Q: The target is RL31 from Hepatospora eriocheir: MSDIVVDNKANEITINLRKLIDGCKSNRKASSAVRRLKKFIQKQFNSTDNVYIHPDVNMRIFSRGNKGCVGRIRILVQKCTDFYNKDKTCFSISSKPVASFKSLKDIAIERTEDNQ

The starting minibinder is: SPNISAAEMMRRFDRRARERGVSPDAFMTFYMYVEEYGAAAVTERKIRNLFRNQGISKRDFRIVRQIIREIQAE

Predicted complex (target, then binder):
Amino acid sequence: MSDIVVDNKANEITINLRKLIDGCKSNRKASSAVRRLKKFIQKQFNSTDNVYIHPDVNMRIFSRGNKGCVGRIRILVQKCTDFYNKDKTCFSISSKPVASFKSLKDIAIERTEDNQ
Amino acid sequence: SPNISAAEMMRRFDRRARERGVSPDAFMTFYMYVEEYGAAAVTERKIRNLFRNQGISKRDFRIVRQIIREIQAE
């Protein structure tokens, strides 16, 4: 993905989607997960910046249809220039495939042009 | 034309979407789809399903659908 990254730091975190959608209507679980994930990111980072969800995250959340939802997802959160509002920043959310969530902690990752 | 590049599709989309008041969410969702999968992957059905899954309004979809039709006719 060809984002213009504003911050050299990214956050790799695991989201408990089952808990995030607690209380949601059964036919709206996956759609509710997407909506609530955006709000969760804004709250977690104390920001009102827009949160944009990459298609790979959408595909993973909807992998069991709208009535089902995967229980956990590992994501990469990057602060980027907002391509729509170029004077502002946004959060870009992408998926990080993992084999297991066991013992997986949230981490901050330094990203630079030289770390490609 | 079905053979335009992702960059060219986004160039044609950007101005029209901004002029017609497409929301930031719809704009960026379309942009990220084209960037990831390319212009050839853009169909009305796939964009409708993506927008619905992301909770993007029917108004935004109808505008984006029309823009897609215009670009693909060029």
């Amino acid at each position: 993905m060809s984002d213009i990254v504003v911050d050299n730091k990214a956050n790799e975190i695991t989201i408990n989607l089952r808990k995030l959608i607690d209380g949601c209507k059964s036919n709206r679980k996956a759609s509710s997960a997407v909506r609530r994930l955006k709000k969760f990111i804004q709250k977690q980072f104390n920001s009102t910046d827009n949160v944009y969800i990459h298609p790979d995250v959408n595909m993973r959340i909807f992998s069991r249809g709208n009535k089902g939802c995967v229980g956990r997802i590992r994501i990469l959160v990057q602060k980027c220039t907002d391509f729509y509002n170029k004077d502002k920043t946004c959060f870009s959310i992408s998926s990080k495939p993992v084999a297991s969530f066991k013992s997986l902690k949230d981490i901050a990752i330094e990203r630079t042009e030289d770390n490609q | 034309s079905p053979n335009i590049s992702a960059a060219e599709m986004m160039r044609r989309f950007d101005r029209r979407a901004r002029e017609r008041g497409v929301s930031p969410d719809a704009f960026m969702t379309f942009y990220m789809y084209v960037e990831e999968y390319g212009a050839a992957a853009v169909t009305e059905r796939k964009i409708r399903n993506l927008f619905r899954n992301q909770g993007i309004s029917k108004r935004d979809f109808r505008i984006v659908r029309q823009i897609i039709r215009e670009i693909q006719a060029e």

A: All structures and changes in binding described here are computed, not measured.

Q: The first variant carries Y33M, E35Q and R45K. Binder Y33 grazes target P55, E35 grazes target M1 and S2, and R45 has no lasting contact. What happens?

A: Predicted affinity increases, making this the current lead. M33 and binder L50 settle against target P55, and Q35 against M1. Closer packing may explain the gain, though no single substitution can be credited.

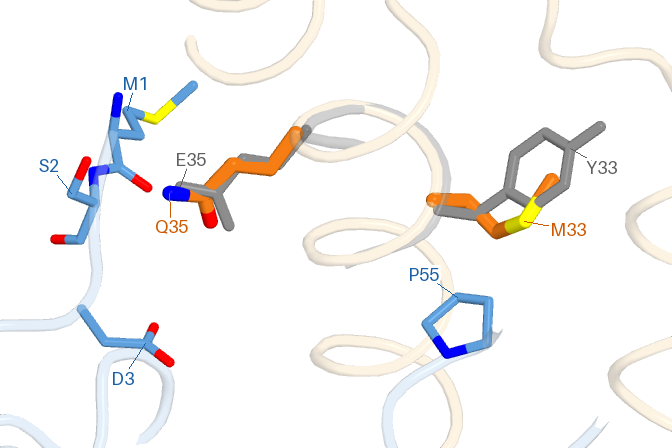
E35Q and Y33M beside target M1, S2 and P55, with old side chains gray, new ones orange and target residues blue. Each close-up shows one of several predicted models, with close polar atoms joined by dashes; the discussion ignores those that don't recur across predictions.

Q: Next come Y31M, M33Y, N53G and Q72R. The old residues rest on target F83, P55 and F62, respectively, while Q72 is unengaged.

A: The set is predicted to be advantageous and becomes the current lead. M31 meets target M1, Y33 keeps P55, and the G53 backbone hydrogen-bonds to N58. Binder Q54 also bonds to N58, while M28 gains target M1 and Y37 gains M59. Removing a side chain at 53 may let the third helix sit closer.

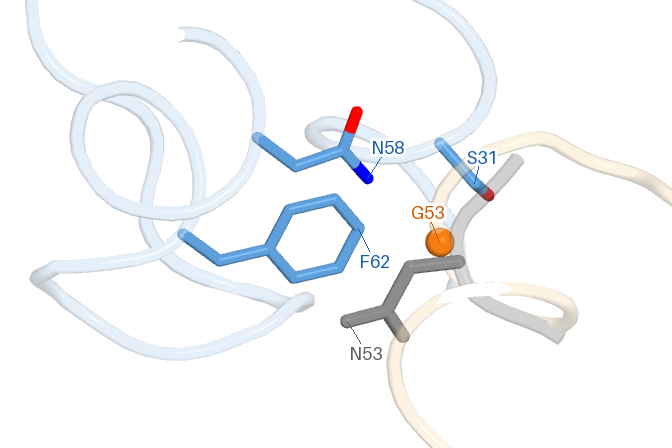
N53G near target S31, N58 and F62.

Q: What about M32K, Y37Q and R52Y? M32 covers target Y52 through P55, Y37 touches M59, and R52 lies near the similarly charged target R28.

A: Predicted affinity decreases sharply. K32 trades its packing for a salt bridge to target D3, Q37 disengages, and the new tyrosine meets target F62. The ion pair probably cannot replace methionine's broad nonpolar contact.

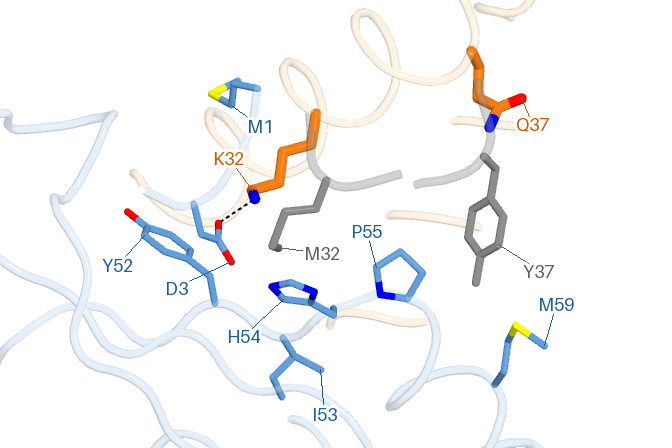
M32K and Y37Q near target D3, Y52, P55 and M59.

Q: And D25P, M28Y, M31R and Q54K? D25 pairs with target K38, M28 contacts M1, Y52, F83 and Y84, M31 touches M1, and Q54 hydrogen-bonds to I53 and N58.

A: These are predicted to be severely damaging, and no reliable binding arrangement emerges. Proline removes the charge and may strain the helix, while the other replacements could disrupt close fits.

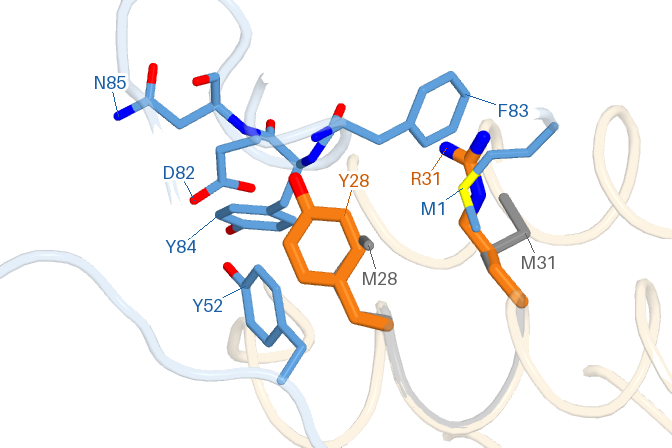
M28Y and M31R, overlaid on the earlier pose, near target M1, Y52, F83 and Y84.

Q: Take F27L, M28K, L50R and R52F. F27 and M28 share target F83 and Y84, L50 rests on P55 and N58, and R52 neighbours R28.

A: Modelled affinity decreases steeply, leaving the binder's placement uncertain. Putting charges at two nonpolar packing positions is a plausible cause.

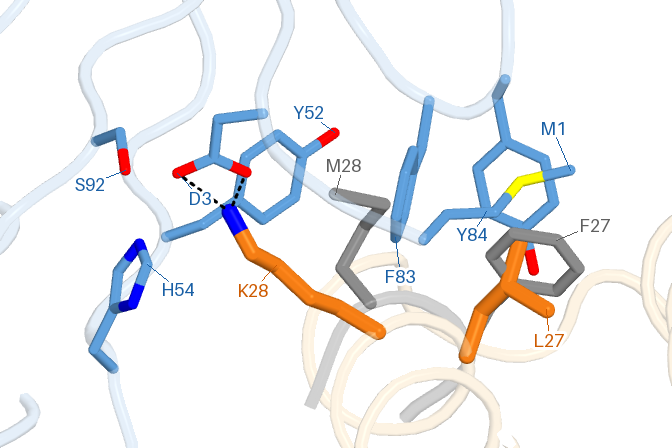
M28K and F27L near target Y52, F83 and Y84.

Q: How do R18L, D25K and Q54E fare? R18 hydrogen-bonds to the backbone of target F83 and Y84, D25 pairs with K38, and Q54 bonds to I53 and N58.

A: The predicted damage is large, with no dependable model of the complex. Leucine cannot make arginine's hydrogen bonds, K25 would face another lysine, and glutamate lacks glutamine's donor group.

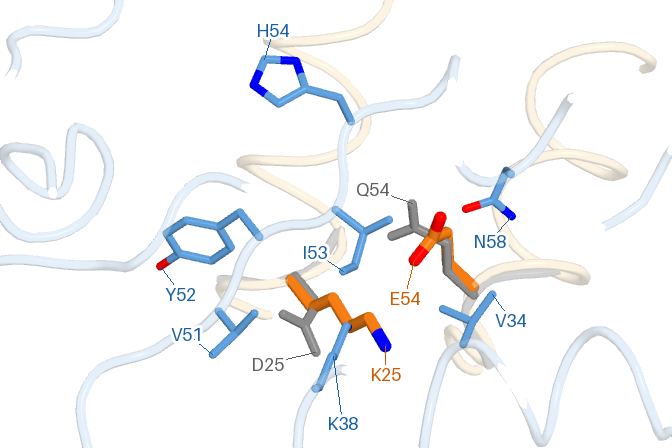
Q54E and D25K, overlaid on the earlier pose, near target K38, I53 and N58.

Q: Consider M10L, P24K, T29V and L50Y. M10 touches target M1, P24 lies on Y52 and Y84, T29 brushes P55, and L50 contacts P55 and N58.

A: Expected affinity decreases greatly, and the binder finds no convincing position. The larger residues at 24 and 50 may crowd the interface.

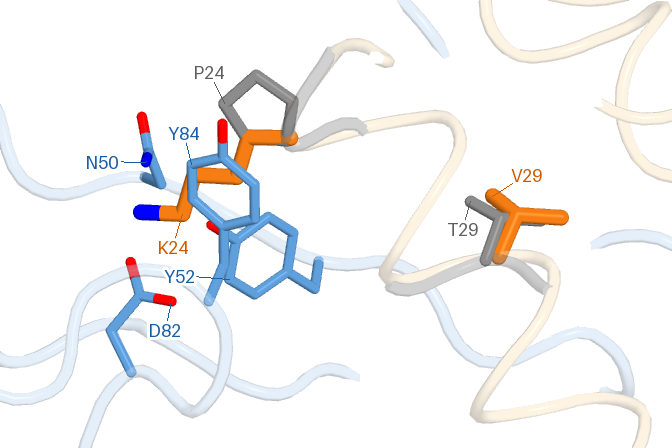
P24K and T29V, overlaid on the earlier pose, near target Y52 and Y84.

Q: What follows from F27Y, Y37A, G53W and Q54T? F27 sits against target F83 and Y84, Y37 against M59, and both G53 and Q54 bond to N58.

A: They are predicted to be highly damaging, and the docking is unresolved. Tryptophan may not fit where glycine approaches the target, and threonine probably lacks glutamine's reach.

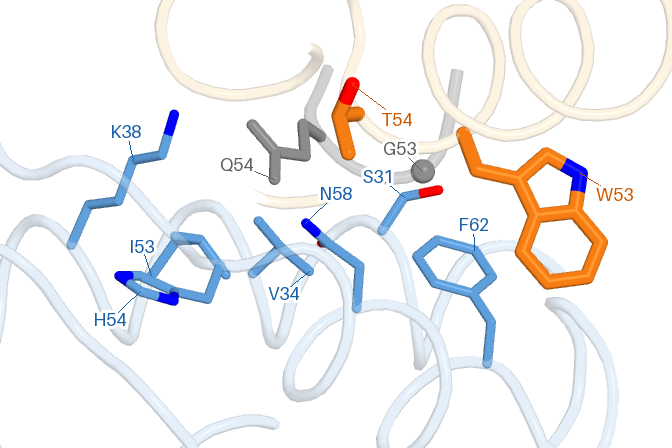
Q54T and G53W near target I53, N58 and F62.

Q: Now V22I, M32R and Y33I. V22 skims target Y84, M32 spans Y52 through P55, and Y33 leans on P55.

A: Predicted affinity decreases substantially. I22 gains a backbone hydrogen bond to target Y84, but I33 only grazes P55. R32 pairs with target D3 and retains H54 and P55 while losing Y52 and I53. Binder G53 also loses its bond to N58. As with lysine, a charge at 32 seems a poor exchange for packing.

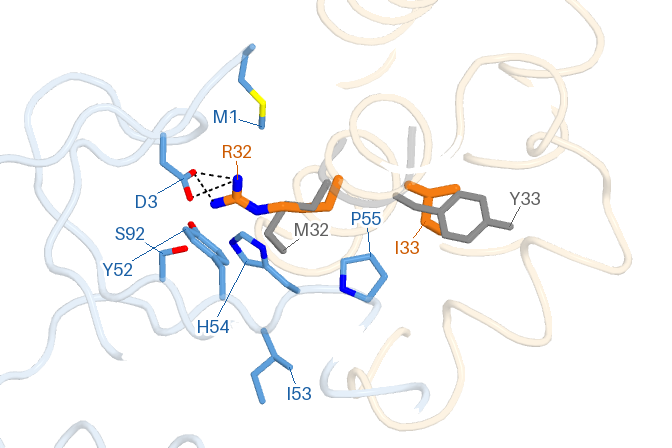
M32R and Y33I near target D3, Y52, H54 and P55.

Q: What of P24S, Y33F, Q35E and Y37F? P24 contacts target Y52 and Y84, the tyrosines touch P55 and M59, and Q35 bonds to M1's backbone.

A: This combination is predicted to be tolerated, with essentially no change, so the current lead stays. All four keep their packing partners, although E35 lacks the hydrogen bond and binder M31 leaves target M1. The two tyrosine hydroxyls appear dispensable, and small serine can stand in for proline.

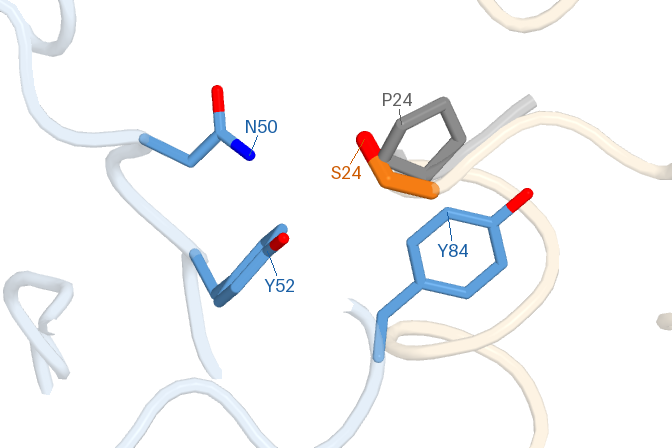
P24S near target N50, Y52 and Y84.

Q: Suppose M31Y, K45R and G53N restore starting residues, alongside Q35E. M31 and Q35 touch target M1, K45 is unengaged, and G53 bonds to N58.

A: A large decrease in affinity is predicted. Y31 returns to target F83, N53 returns to F62 without the N58 bond, and E35 bonds to S2. Binder M10 and M28 lose target M1, and Y33 loses P55. Since Q35E appeared in a tolerated variant, the reversions at 31 and 53 are likelier causes.

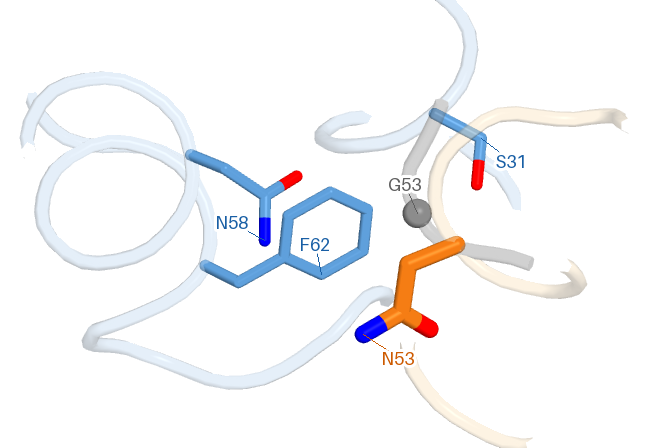
G53N near target S31, N58 and F62.

Q: How about R18W, M28E, Y33L and Q35I? R18 and M28 engage target F83 and Y84, Y33 touches P55, and Q35 bonds to M1.

A: The computed effect is very damaging, with no trustworthy placement. Glutamate at 28 would put a charge among aromatic rings, and the hydrogen bonds from 18 and 35 would probably go.

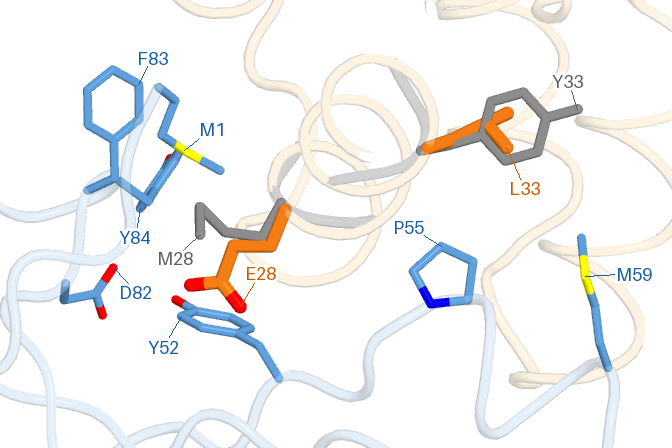
M28E and Y33L, overlaid on the earlier pose, near target Y52, P55, F83 and Y84.

Q: And D14M, M28I and G53K? D14 brushes target F83, M28 nestles among M1, Y52, F83 and Y84, and G53 bonds to N58.

A: Predicted affinity decreases markedly, and the complex is poorly defined. Branched isoleucine may fit less well than flexible methionine, or lysine may crowd position 53.

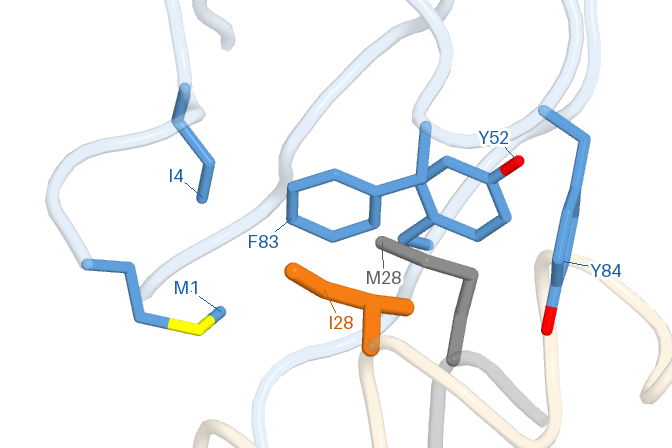
M28I near target M1, Y52, F83 and Y84.

Q: Next are P24H, D25A, Y33L and Q54R. P24 rests on target Y52 and Y84, D25 pairs with K38, Y33 touches P55, and Q54 bonds to I53 and N58.

A: Together they are predicted to be strongly damaging, and no clear binding mode remains. Alanine forfeits the salt bridge, while arginine may be too long for glutamine's site.

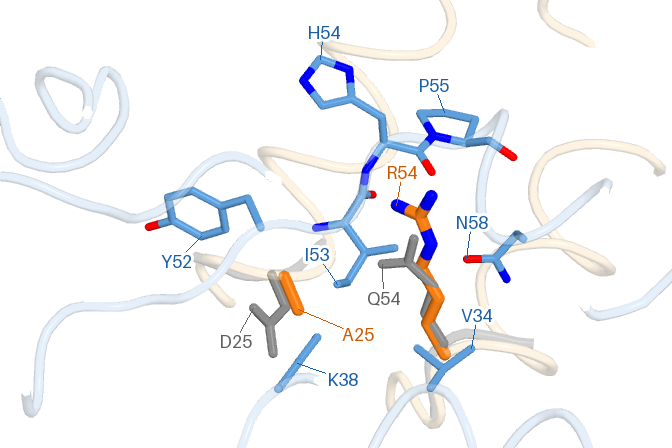
Q54R and D25A, overlaid on the earlier pose, near target K38, I53 and N58.

Q: What do M10V, R18E and M31Q do? Both methionines contact target M1, and R18 bonds to the F83 and Y84 backbone.

A: Modelled affinity decreases by a wide margin. V10 and E18 disengage, Q31 only skims target M1, and binder M28 loses Y84. Glutamate cannot donate to backbone carbonyls, which may loosen the hold on this loop.

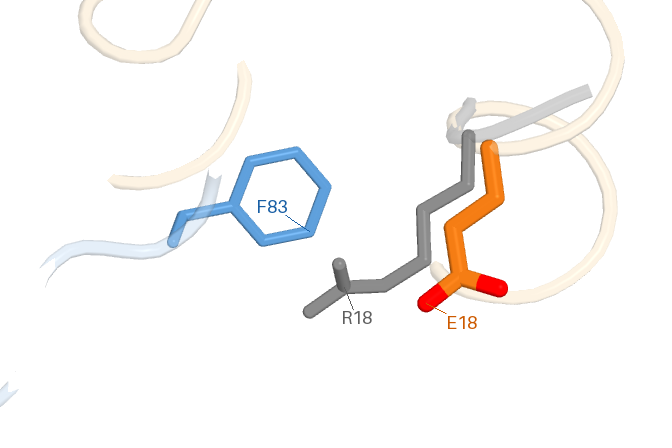
R18E near target F83, with the old binder overlaid on the new pose.

Q: Consider P24Q, Q35F and G53A. P24 touches target Y52 and Y84, Q35 bonds to M1, and G53 to N58.

A: Heavy damage is predicted. Q24 hydrogen-bonds to target Y52, F35 moves to I4, and A53 meets F62 instead of N58. Binder D14 gains a salt bridge to target K86, but D25 loses K38, and M28 and M31 lose M1. The interface seems to shift, perhaps partly because even alanine is too large at 53.

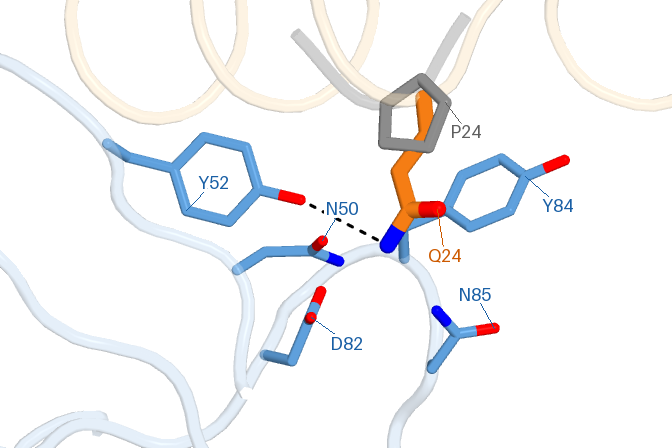
P24Q near target N50, Y52 and Y84.

Q: What happens with Y33F, L50E and R52K? Y33 and L50 share target P55, L50 also touches N58, and R52 sits near R28.

A: Expected affinity decreases considerably. F33 keeps target P55, K52 disengages, and E50 keeps both partners while adding a hydrogen bond to N58. However, binder G53 loses N58, Y37 loses M59, and P24 loses target Y52. Y33F was tolerated in other company, so partly burying a charge at 50 is the likelier problem.

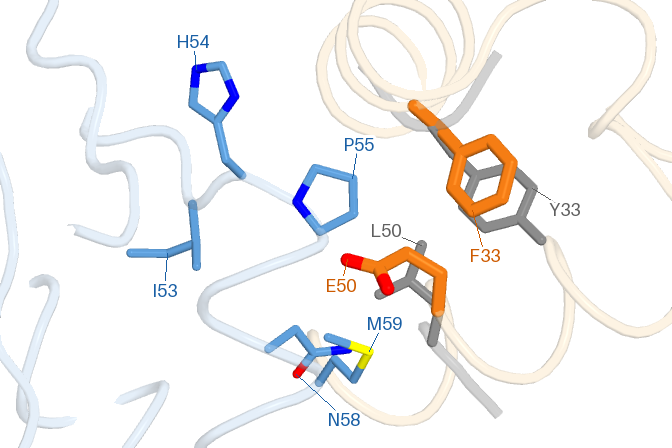
L50E and Y33F near target P55, N58 and M59.

Q: And D14T, D25E and Q54N? D14 grazes target F83, D25 pairs with K38, and Q54 rests on V34 while bonding to I53 and N58.

A: Though chemically mild, these are predicted to be very damaging. T14 still grazes target F83 and E25 keeps the salt bridge. N54 loses glutamine's contacts, bonding through its backbone to K38 instead, and binder M32 loses target I53. Side-chain length at 54 probably matters.

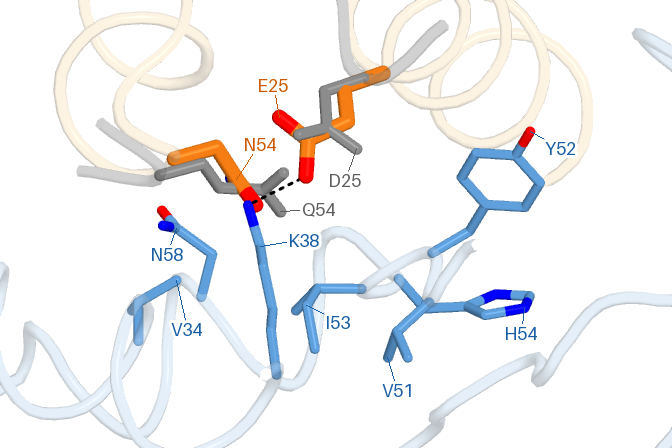
Q54N and D25E near target V34, K38, I53 and N58.

Q: What about R18Y, M32T and Q35Y? R18 bonds to target F83 and Y84, M32 covers Y52 through P55, and Q35 bonds to M1.

A: Predicted affinity decreases drastically, without a credible bound structure. Threonine is probably too short to cover methionine's patch, and the tyrosines may not reproduce the hydrogen bonds.

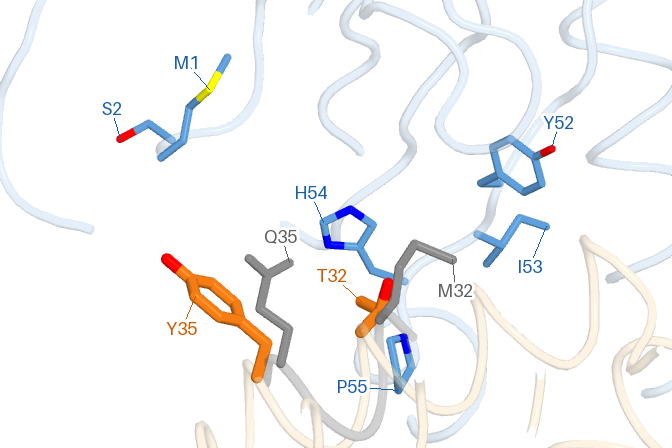
M32T and Q35Y near target M1, Y52, H54 and P55.

Q: Which design comes out best?

A: The second variant, with predicted binding far better than the start and a confidently modelled interface. It carries Y31M, E35Q, R45K, N53G and Q72R: SPNISAAEMMRRFDRRARERGVSPDAFMTFMMYVQEYGAAAVTEKKIRNLFRGQGISKRDFRIVRQIIREIRAE

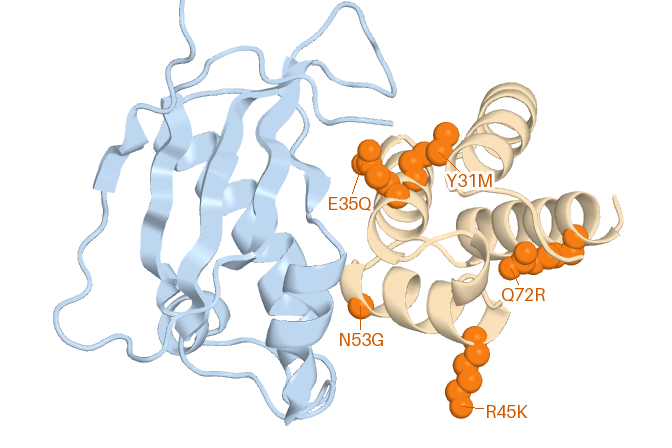
The final complex, with the target pale blue, the binder pale orange and side chains that differ from the start as orange spheres.

Q: What does this target want from a binder?

A: The predictions favor a nonpolar centre: binder F27 and M28 against target F83 and Y84, M32 across Y52 through P55, and L50 on P55 and N58. Around it, they favor arginine at 18 for the F83 and Y84 backbone, an acid at 25 for K38, and glutamine at 54 for I53 and N58. Glycine at 53 lets the backbone reach target N58, and methionines at 10 and 31 join Q35 around target M1.

There is some freedom at 33 and 37, where phenylalanine serves, at 24, where serine does, and at 35, where glutamate can. The predictions disfavor charges at 28, 32 or 50, side chains at 53, and replacing R18 or Q54, even when a new salt bridge or hydrogen bond appears. Because substitutions always came in groups, each of these preferences remains an inference.